The target was a DUF3788 family protein.

Target sequence: MAISAFDDRSKQPTEEYLKATLGSAYALWTDLQNQIALTYSASPEWGYASKKSGWGMRMRAEKGKRVVLYMTPCKDYFIASFALGEKAVEALHESDLPASVLEIIDSAQKYVEGRAVRLEVRSAADVSSVVKIAAAKMAN

Starting antibody Fv, numbered sequentially along each chain: VH: QVQLVQSGAEVKKPGASVKVSCKASGYNFNTFNIHWVRQAPGQGLEWMGYIYVGKGETKYNEKFKGKATMTSDTSASTAYMELSSLRSDDTAVYYCARSFLAIYNFDYWGQGTTVTVSS VL: DIVMTQSPSTLSASVGDRVTITCKASQSVFYPLAWYQQKPGKAPKLLISDATTLKSGVPSRFSGSGSGTEFTLTISSLQPDDFATYFCQQYRNLPLTFGQGTKLEIK

Co-folded model of the target and the binder:
């Protein structure tokens, strides 16, 4: 069972199916995508990662071609994912992120490319947290 | 306790320059932007620009390009703004304020520096 | 540039009143909208970020609402300490811009 609601490699999500799947979270998805695109001159790229992950959207900044975040559509919510370096994590401890979000960041699995941070986005407050994490990633 | 302490009031003649300082304490100076905001007598607030002190990168409001120069000294946890070619309409209170990176609201402000430009 | 327009420019009210200040943006800001309180001779103080998020230490009688282009700061029961000038600020786009301010006078 894939993490993404879109698990068929042969069928890239259409906007119509994305909206239907995300439901009320579609407005949150669109708002986050627009903020990231504007701030970092970032472009969306759909990709099928694996049977386990399914389809997700990468937001890739023009400068340096850095991936800002990965957005995985689910039924009525989505997951925002980051690979965070240690400098970004240190900066986030200076932010006003909720303690629960900082705990997720601190407990995230460490890999060579950074901490694999995943956040479920179900509210405007969740979008605000994701935007702060993106800012810390892109500043470091 | 996060604190931004600015240099004292300045009285200058037209044509002179002034350099205002903003010393930060109680937080990691390199993690935040320092913005400069002016308030002319009896007027509202006007954003002038920022410096990302961790990398020395600046962004200016177009209105103040050529008028304001923003710098920092990370070893002293201090940001500076220099105003050149002062005119009487540069008379204002100048504030420094911090923002968390590209999240450009201002949670802490300096006390303000009054710059008076008169003959 | 996003122009922020506040209304009213001056507001007189009594202790205990419910007070509403409006801020209108010339184009959509969505949530990056802050409210500040400034007392005479002092620096502004951040009250609200992201249009609705009350900052730590700010009394609960303050609230923010709105998204997009129209925003409201509400003081549910005015206190003597609330005499000040209030500013909205958008931080969606550079240059950052403030409303012209609303002076709240207590009768």
């Amino acid at each position: 069972m894939a993490i993404s609601a879109f698990d068929d490699r042969s069928k890239q999500p259409t906007e119509e199916y994305l909206k239907a799947t995300l439901g009320s979270a579609y407005a949150l998805w669109t708002d986050l995508q627009n903020q990231i695109a504007l701030t970092y001159s970032a472009s969306p790229e759909w990709g099928y990662a694996s049977k386990k992950s399914g389809w997700g959207m990468r937001m890739r900044a023009e400068k340096g071609k850095r991936v800002v975040l990965y957005m995985t559509p689910c039924k009525d919510y989505f997951i925002a994912s980051f690979a965070l370096g240690e400098k970004a994590v240190e900066a986030l401890h200076e932010s006003d992120l909720p303690a629960s979000v900082l705990e997720i960041i601190d407990s995230a699995q460490k890999y060579v490319e950074g901490r694999a941070v995943r956040l479920e986005v179900r509210s405007a407050a969740d979008v605000s947290s994701v935007v702060k994490i993106a800012a810390a990633k892109m500043a470091n | 306790q996060v604190q931004l302490v600015q240099s004292g009031a300045e009285v200058k003649k037209p044509g002179a320059s002034v350099k205002v300082s903003c010393k930060a304490s109680g937080y990691n100076f390199n993690t935040f932007n320092i913005h400069w905001v002016r308030q002319a007598p009896g007027q509202g607030l006007e954003w002038m620009g920022y410096i990302y002190v961790g990398k020395g990168e600046t962004k200016y409001n177009e209105k103040f390009k050529g008028k304001a120069t923003m710098t920092s000294d990370t070893s002293a946890s201090t940001a500076y703004m220099e105003l050149s070619s002062l005119r009487s309409d540069d008379t204002a209170v100048y504030y420094c304020a911090r923002s968390f990176l590209a999240i450009y609201n201002f949670d802490y402000w300096g006390q303000g520096t009054t710059v008076t430009v008169s003959s | 540039d996003i122009v922020m327009t506040q209304s009213p420019s001056t507001l007189s009210a009594s202790v205990g009143d419910r007070v509403t200040i409006t801020c209108k943006a010339s184009q959509s800001v969505f949530y990056p909208l802050a409210w500040y309180q400034q007392k005479p001779g002092k620096a502004p103080k951040l009250l609200i970020s992201d249009a609705t998020t009350l900052k730590s230490g700010v009394p609960s009688r303050f609230s923010g609402s709105g998204s997009g282009t129209e925003f409201t700061l509400t003081i549910s029961s005015l206190q003597p300490d609330d005499f000040a000038t209030y500013f909205c600020q958008q931080y969606r786009n550079l240059p950052l811009t403030f409303g012209q301010g609303t002076k709240l006078e207590i009768k």

All structures and outcomes here were computed, and none was measured by experiment.

## Heavy-chain T31H and light-chain K55R

The candidate carrying heavy-chain T31H and light-chain K55R was predicted to bind more avidly than the starting design. The threonine had rested against target A91 and E94; histidine kept A91, reached E90 and hydrogen-bonded to E94. The arginine preserved the lysine's salt bridge to target D96 and added packing against it. Elsewhere, heavy-chain Y52 gained a hydrogen bond to the backbone of target A139, and heavy-chain F100 reached target A136. Either change could have been responsible, and both went into the current lead.

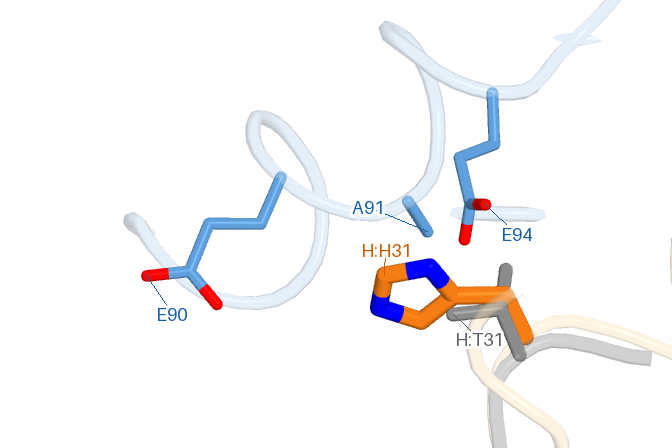
Heavy-chain T31H beside target E90, A91 and E94, with the old side chain gray, the new one orange and target residues blue. These views use one predicted model apiece and draw its polar contacts as dashes; the text counts only contacts that most of the models share.

## Heavy-chain F100L

With heavy-chain F100L, the outcome was a steep decline in predicted binding. The phenyl ring had lain against target A91, L92, S95 and A136, whereas the leucine candidate could not be placed reliably. Hydrophobicity alone was apparently not enough for a patch that may need a broad, flat ring.

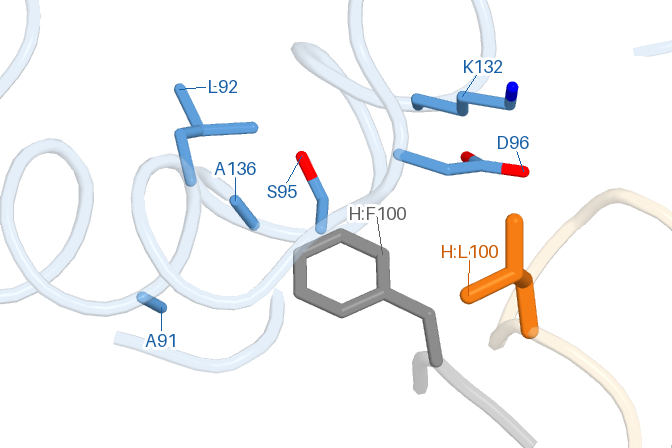
Heavy-chain F100L among target A91, L92, S95 and A136.

## Heavy-chain I103Q

Next came heavy-chain I103Q, which badly hurt modelled binding. Isoleucine had covered target V131, K132 and A135. Glutamine kept only K132 of these and hydrogen-bonded to target S128, while the recently gained contacts of heavy-chain Y52 and F100 disappeared. A polar bond seemed poor compensation for nonpolar packing on this helix.

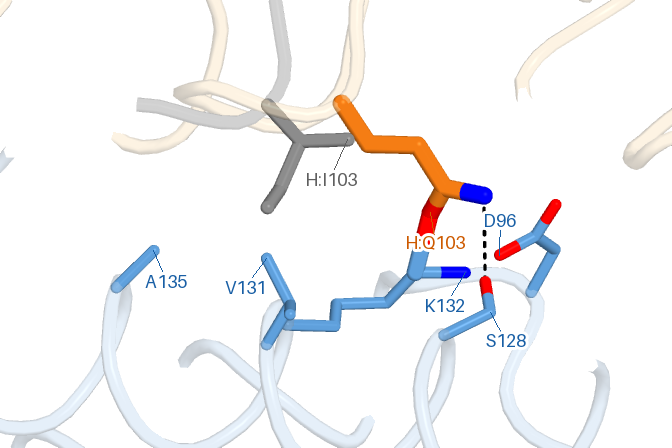
Heavy-chain I103Q with target S128, V131, K132 and A135.

## Heavy-chain Y27R

For heavy-chain Y27R, the computed verdict was a large loss. Both side chains only grazed target E94, but the neighbouring contacts differed. Heavy-chain N28 exchanged its backbone hydrogen bond to E94 for a side-chain bond and packing, and heavy-chain H31 lost its hold on target E90 and E94. The arginine probably unsettled the loop, however suitable its charge looked beside an acidic patch.

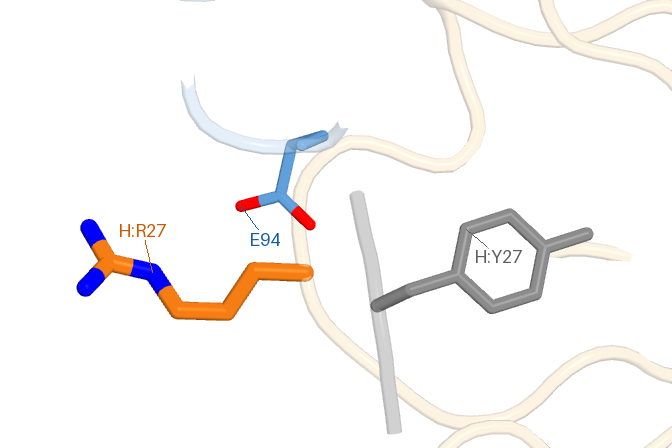
Heavy-chain Y27R near target E94.

## Heavy-chain E57A and F100T

Predicted binding after heavy-chain E57A and F100T was far weaker. Alanine could not reproduce the glutamate's salt bridge to target K63, and threonine offered much less surface than the ring. No dependable pose emerged. Given F100L, losing the ring may have sufficed, although the two changes were not separated.

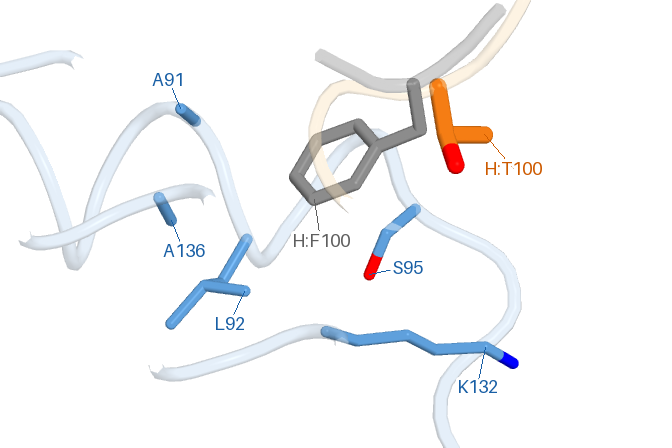
Heavy-chain F100T with target A91, L92, S95 and A136.

## Light-chain D50L

The light-chain D50L mutant was expected to bind much less avidly than the current lead. The aspartate's hydrogen bond to target S128 gave way to simple packing. Light-chain R92 picked up target Q35, but heavy-chain F100 and I103 lost target A136 and A135, respectively. Leucine may have suited this polar spot poorly and disturbed the adjacent heavy-chain loop.

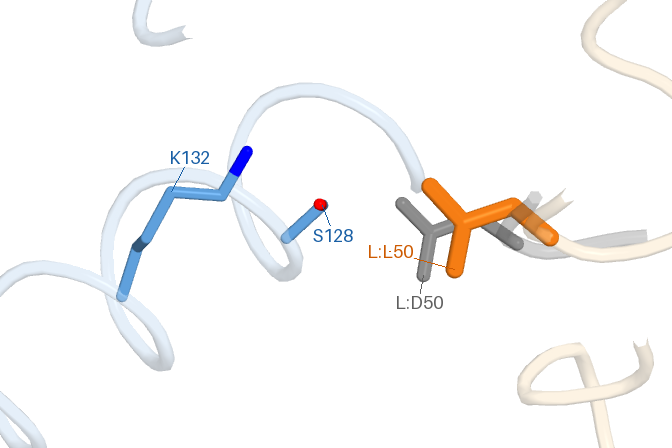
Light-chain D50L beside target S128 and K132.

## Heavy-chain E57D and F100L

Heavy-chain E57D and F100L were made together, and the predicted outcome was a sharp decline. Aspartate retained the charge that had paired with target K63, on a shorter arm, but without a trustworthy pose its contacts could not be read. F100L had already done similar damage alone, so little could be concluded about E57D.

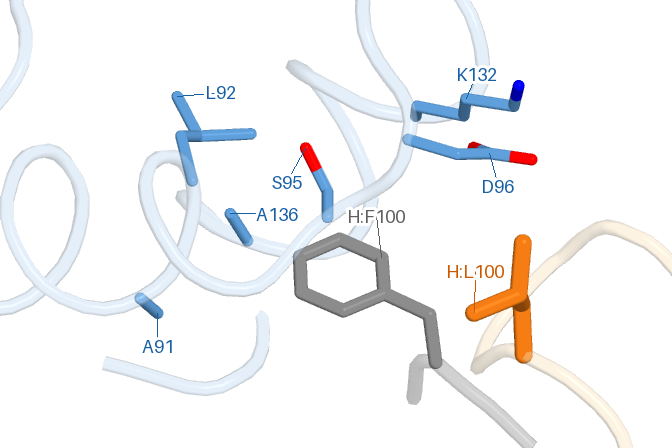
Heavy-chain F100L shown with target A91, L92, S95, D96, K132 and A136.

## Heavy-chain I103V and light-chain N93S

The pairing of heavy-chain I103V with light-chain N93S helped predicted binding. Valine held target V131 and K132 but gave up A135, and serine only brushed target L38, where asparagine had packed. Meanwhile, heavy-chain F100 gained contact with target K132. The smaller valine may have let that ring settle, though the contacts did not clearly explain the gain or assign it to either change. Both entered the current lead.

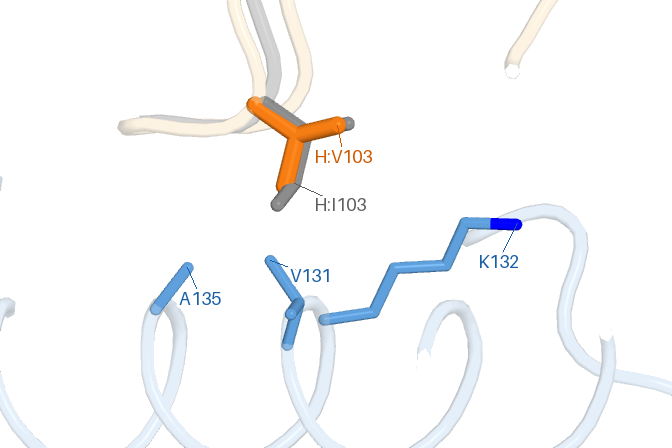
Heavy-chain I103V with target V131, K132 and A135.

## Heavy-chain Y27I

The computed verdict on heavy-chain Y27I was a loss. Like tyrosine, isoleucine scarcely reached target E94. Heavy-chain H31 gained packing on E94, while heavy-chain Y52 lost its hydrogen bond to target A139. Together with Y27R, this suggested that the tyrosine mattered indirectly, perhaps by supporting its loop.

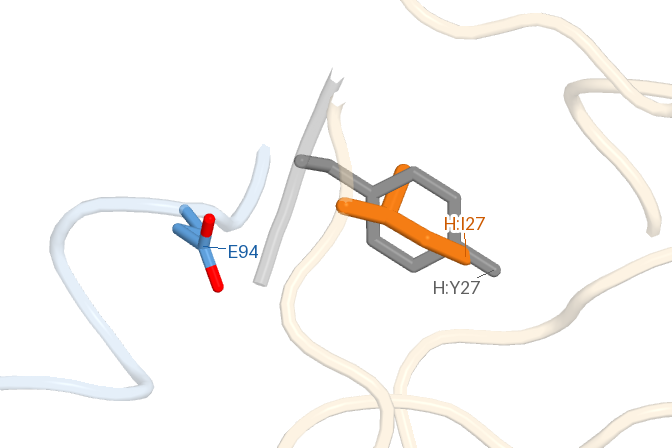
Heavy-chain Y27I near target E94.

## Heavy-chain H31F and F100Y

After heavy-chain H31F and F100Y, modelled binding was much weaker. The new phenylalanine lay against target E90, A91 and E94 but could not supply histidine's hydrogen bond. The tyrosine bonded to the backbone of target A91 and kept A91 and S95 packing, yet lost L92, K132 and A136. Its hydroxyl may have displaced the ring, although either change could have contributed.

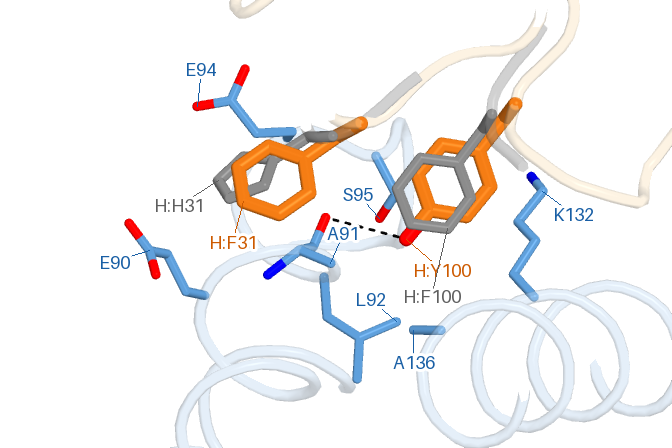
Heavy-chain H31F and F100Y with target E90, A91, L92, E94, S95, K132 and A136.

## Heavy-chain Y52N and A102W

The heavy-chain Y52N and A102W mutant was predicted to bind about as well as the current lead. Asparagine gave up the tyrosine's packing and hydrogen bond at target A139. Tryptophan, replacing an alanine that made only glancing contact, spread across target T39, Y40, A135, M138 and A139. The effects may have cancelled, and neither change was kept.

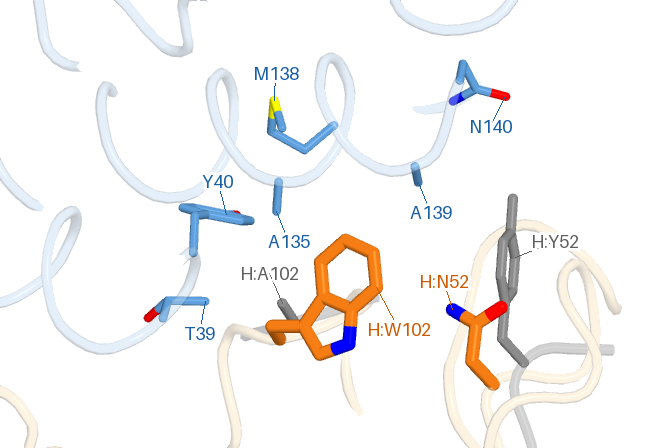
Heavy-chain Y52N and A102W with target T39, Y40, A135, M138 and A139.

## Light-chain P32R

The single change light-chain P32R brought an improvement in predicted binding. Proline had simply leaned on target Q35. Arginine kept that contact, hydrogen-bonded to Q35 and formed a salt bridge with target D31. Light-chain R92 surrendered its own bridge to D31 and bonded to Q35 through its backbone. A long, positive hydrogen-bond donor seemed well matched to this acidic, polar helix face, and the candidate became the current lead.

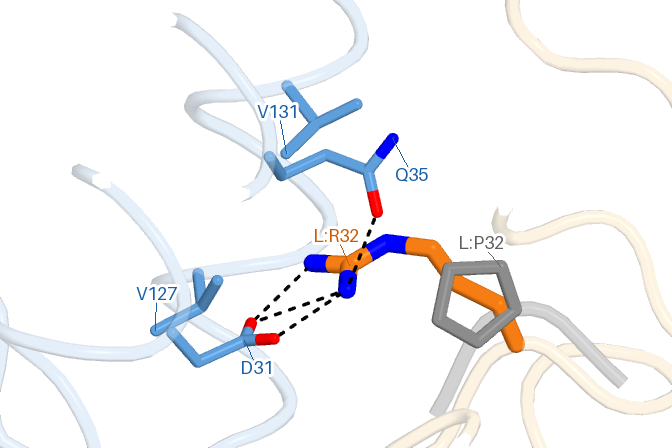
Light-chain P32R beside target D31 and Q35.

## Heavy-chain H31N

Then came heavy-chain H31N, which left computed binding essentially unchanged. Asparagine lost target E90 but preserved the packing on A91 and the hydrogen bond to E94, suggesting that the E90 contact was dispensable. The current lead kept its histidine.

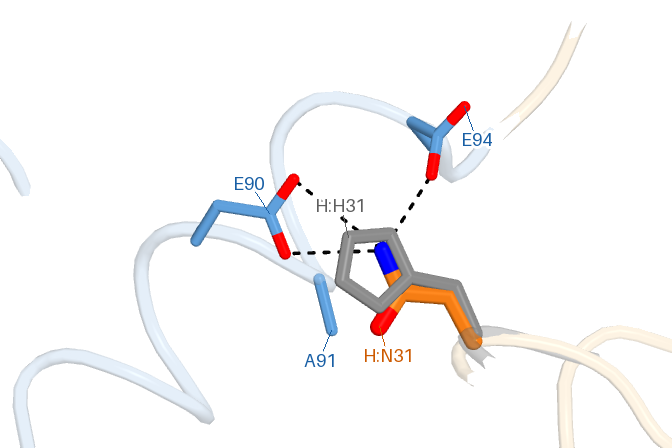
Heavy-chain H31N with target E90, A91 and E94.

## Heavy-chain F100S and light-chain D50Q

For heavy-chain F100S with light-chain D50Q, the predicted verdict was a severe loss. The aspartate by then only skimmed target S128 and K132, whereas the ring spanned target A91, L92, S95, K132 and A136. The candidate had no reliable pose. Removing the ring was the likelier cause, though glutamine's share remained unknown.

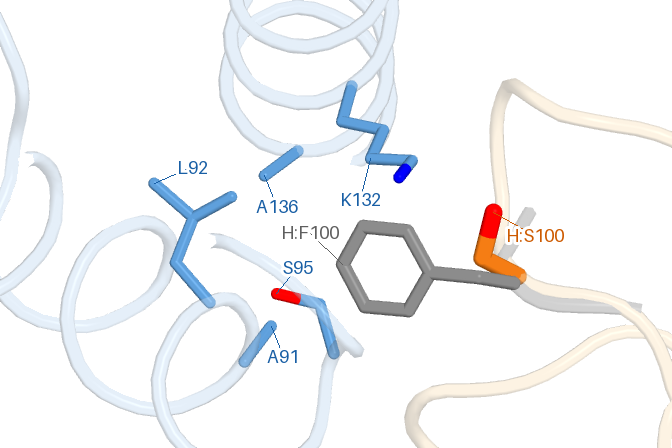
Heavy-chain F100S laid onto the earlier design's pose, with target A91, L92, S95, K132 and A136.

## Heavy-chain Y52F and light-chain D50N

Predicted binding after heavy-chain Y52F and light-chain D50N was about the same. Phenylalanine still rested on target A139 without the hydroxyl's hydrogen bond. Asparagine stayed loosely near target S128, and light-chain R55 lost its salt bridge to target D96. Keeping a ring at the first position and a small polar group at the second appeared adequate, but neither change was carried forward.

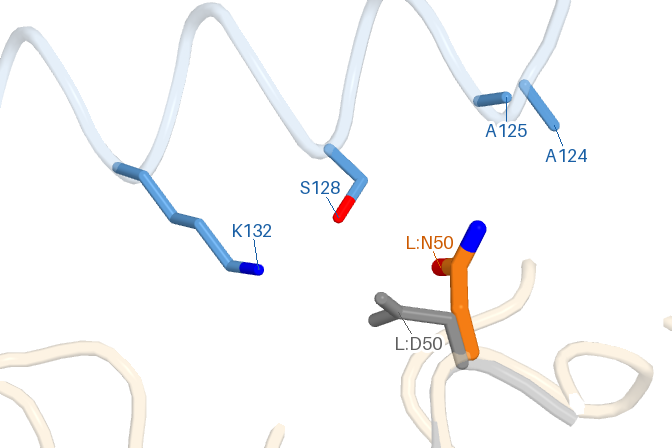
Light-chain D50N near target A124, A125, S128 and K132.

## Heavy-chain V103W and light-chain R32S

The candidate with heavy-chain V103W and light-chain R32S was expected to bind far less avidly than the current lead. Tryptophan retained target V131 and K132 and added S128. Serine lost the arginine's bonds to target D31 and Q35, and light-chain R92 also lost its bond to Q35. Dismantling that network plausibly hurt, and the tryptophan's bulk may have added to the cost.

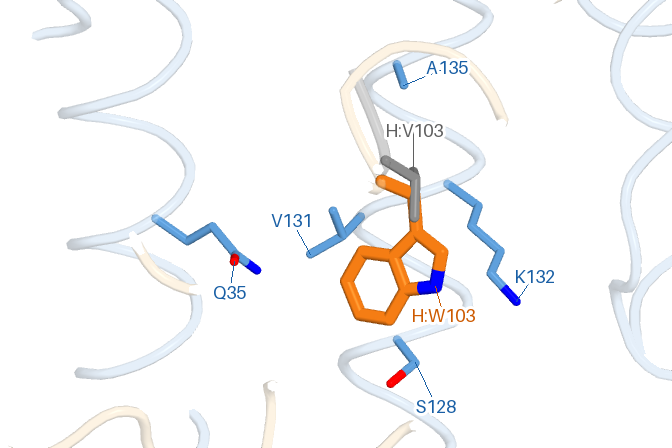
Heavy-chain V103W with target Q35, S128, V131, K132 and A135.

## Heavy-chain H31L and F32S

When heavy-chain H31L and F32S were introduced, the outcome was a large decline in modelled binding. Leucine retained only target A91, and serine lost the phenylalanine's contact with target E94. The binder shifted, making new contacts elsewhere, but heavy-chain N28 lost its bond to E94 and heavy-chain Y52 left target A139. The pair probably loosened the loop's grip around E94.

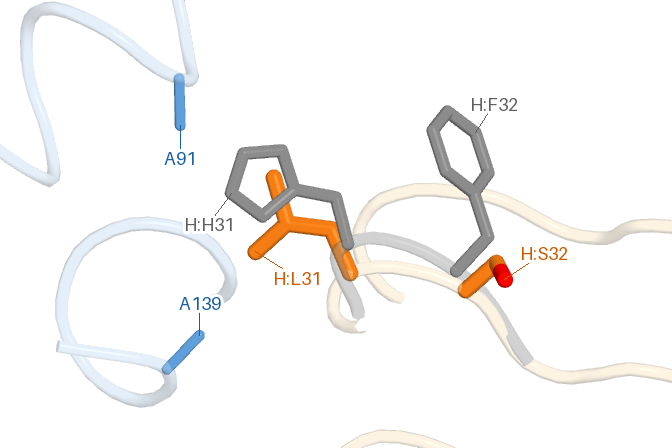
Heavy-chain H31L and F32S with target A91 and A139, the old binder laid onto the new pose.

## The best design and what the target wanted

The best design carried heavy-chain T31H and I103V with light-chain P32R, K55R and N93S. It had a confidently modelled interface and was predicted to bind far better than the start.

Its sequence: VH: QVQLVQSGAEVKKPGASVKVSCKASGYNFNHFNIHWVRQAPGQGLEWMGYIYVGKGETKYNEKFKGKATMTSDTSASTAYMELSSLRSDDTAVYYCARSFLAVYNFDYWGQGTTVTVSS VL: DIVMTQSPSTLSASVGDRVTITCKASQSVFYRLAWYQQKPGKAPKLLISDATTLRSGVPSRFSGSGSGTEFTLTISSLQPDDFATYFCQQYRSLPLTFGQGTKLEIK

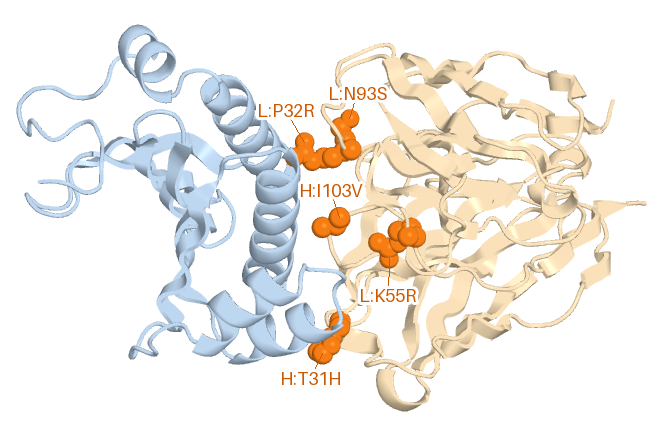
The whole final complex, with the target pale blue, the binder pale orange and side chains that differ from the start as orange spheres.

The predictions favored a hydrophobic centre on the heavy chain: phenylalanine at 100 between target L92 and A136, leucine at 101 against target A135, A136 and A139, and a compact aliphatic residue at 103 against target V131 and K132. Around it, they favored a hydrogen-bonding histidine or asparagine at heavy-chain 31 for target E94, and arginine at light-chain 32 for target D31 and Q35. The best design also had rings at heavy-chain 32 and 52, and salt bridges from heavy-chain E57 to target K63 and light-chain R55 to target D96, though none of these was tested alone.

The predictions argued against replacing heavy-chain F100, even with leucine or tyrosine, and against glutamine at heavy-chain 103 or leucine at light-chain 50, where a small polar residue fared better. They also favored keeping heavy-chain Y27, despite how little of the target it touched.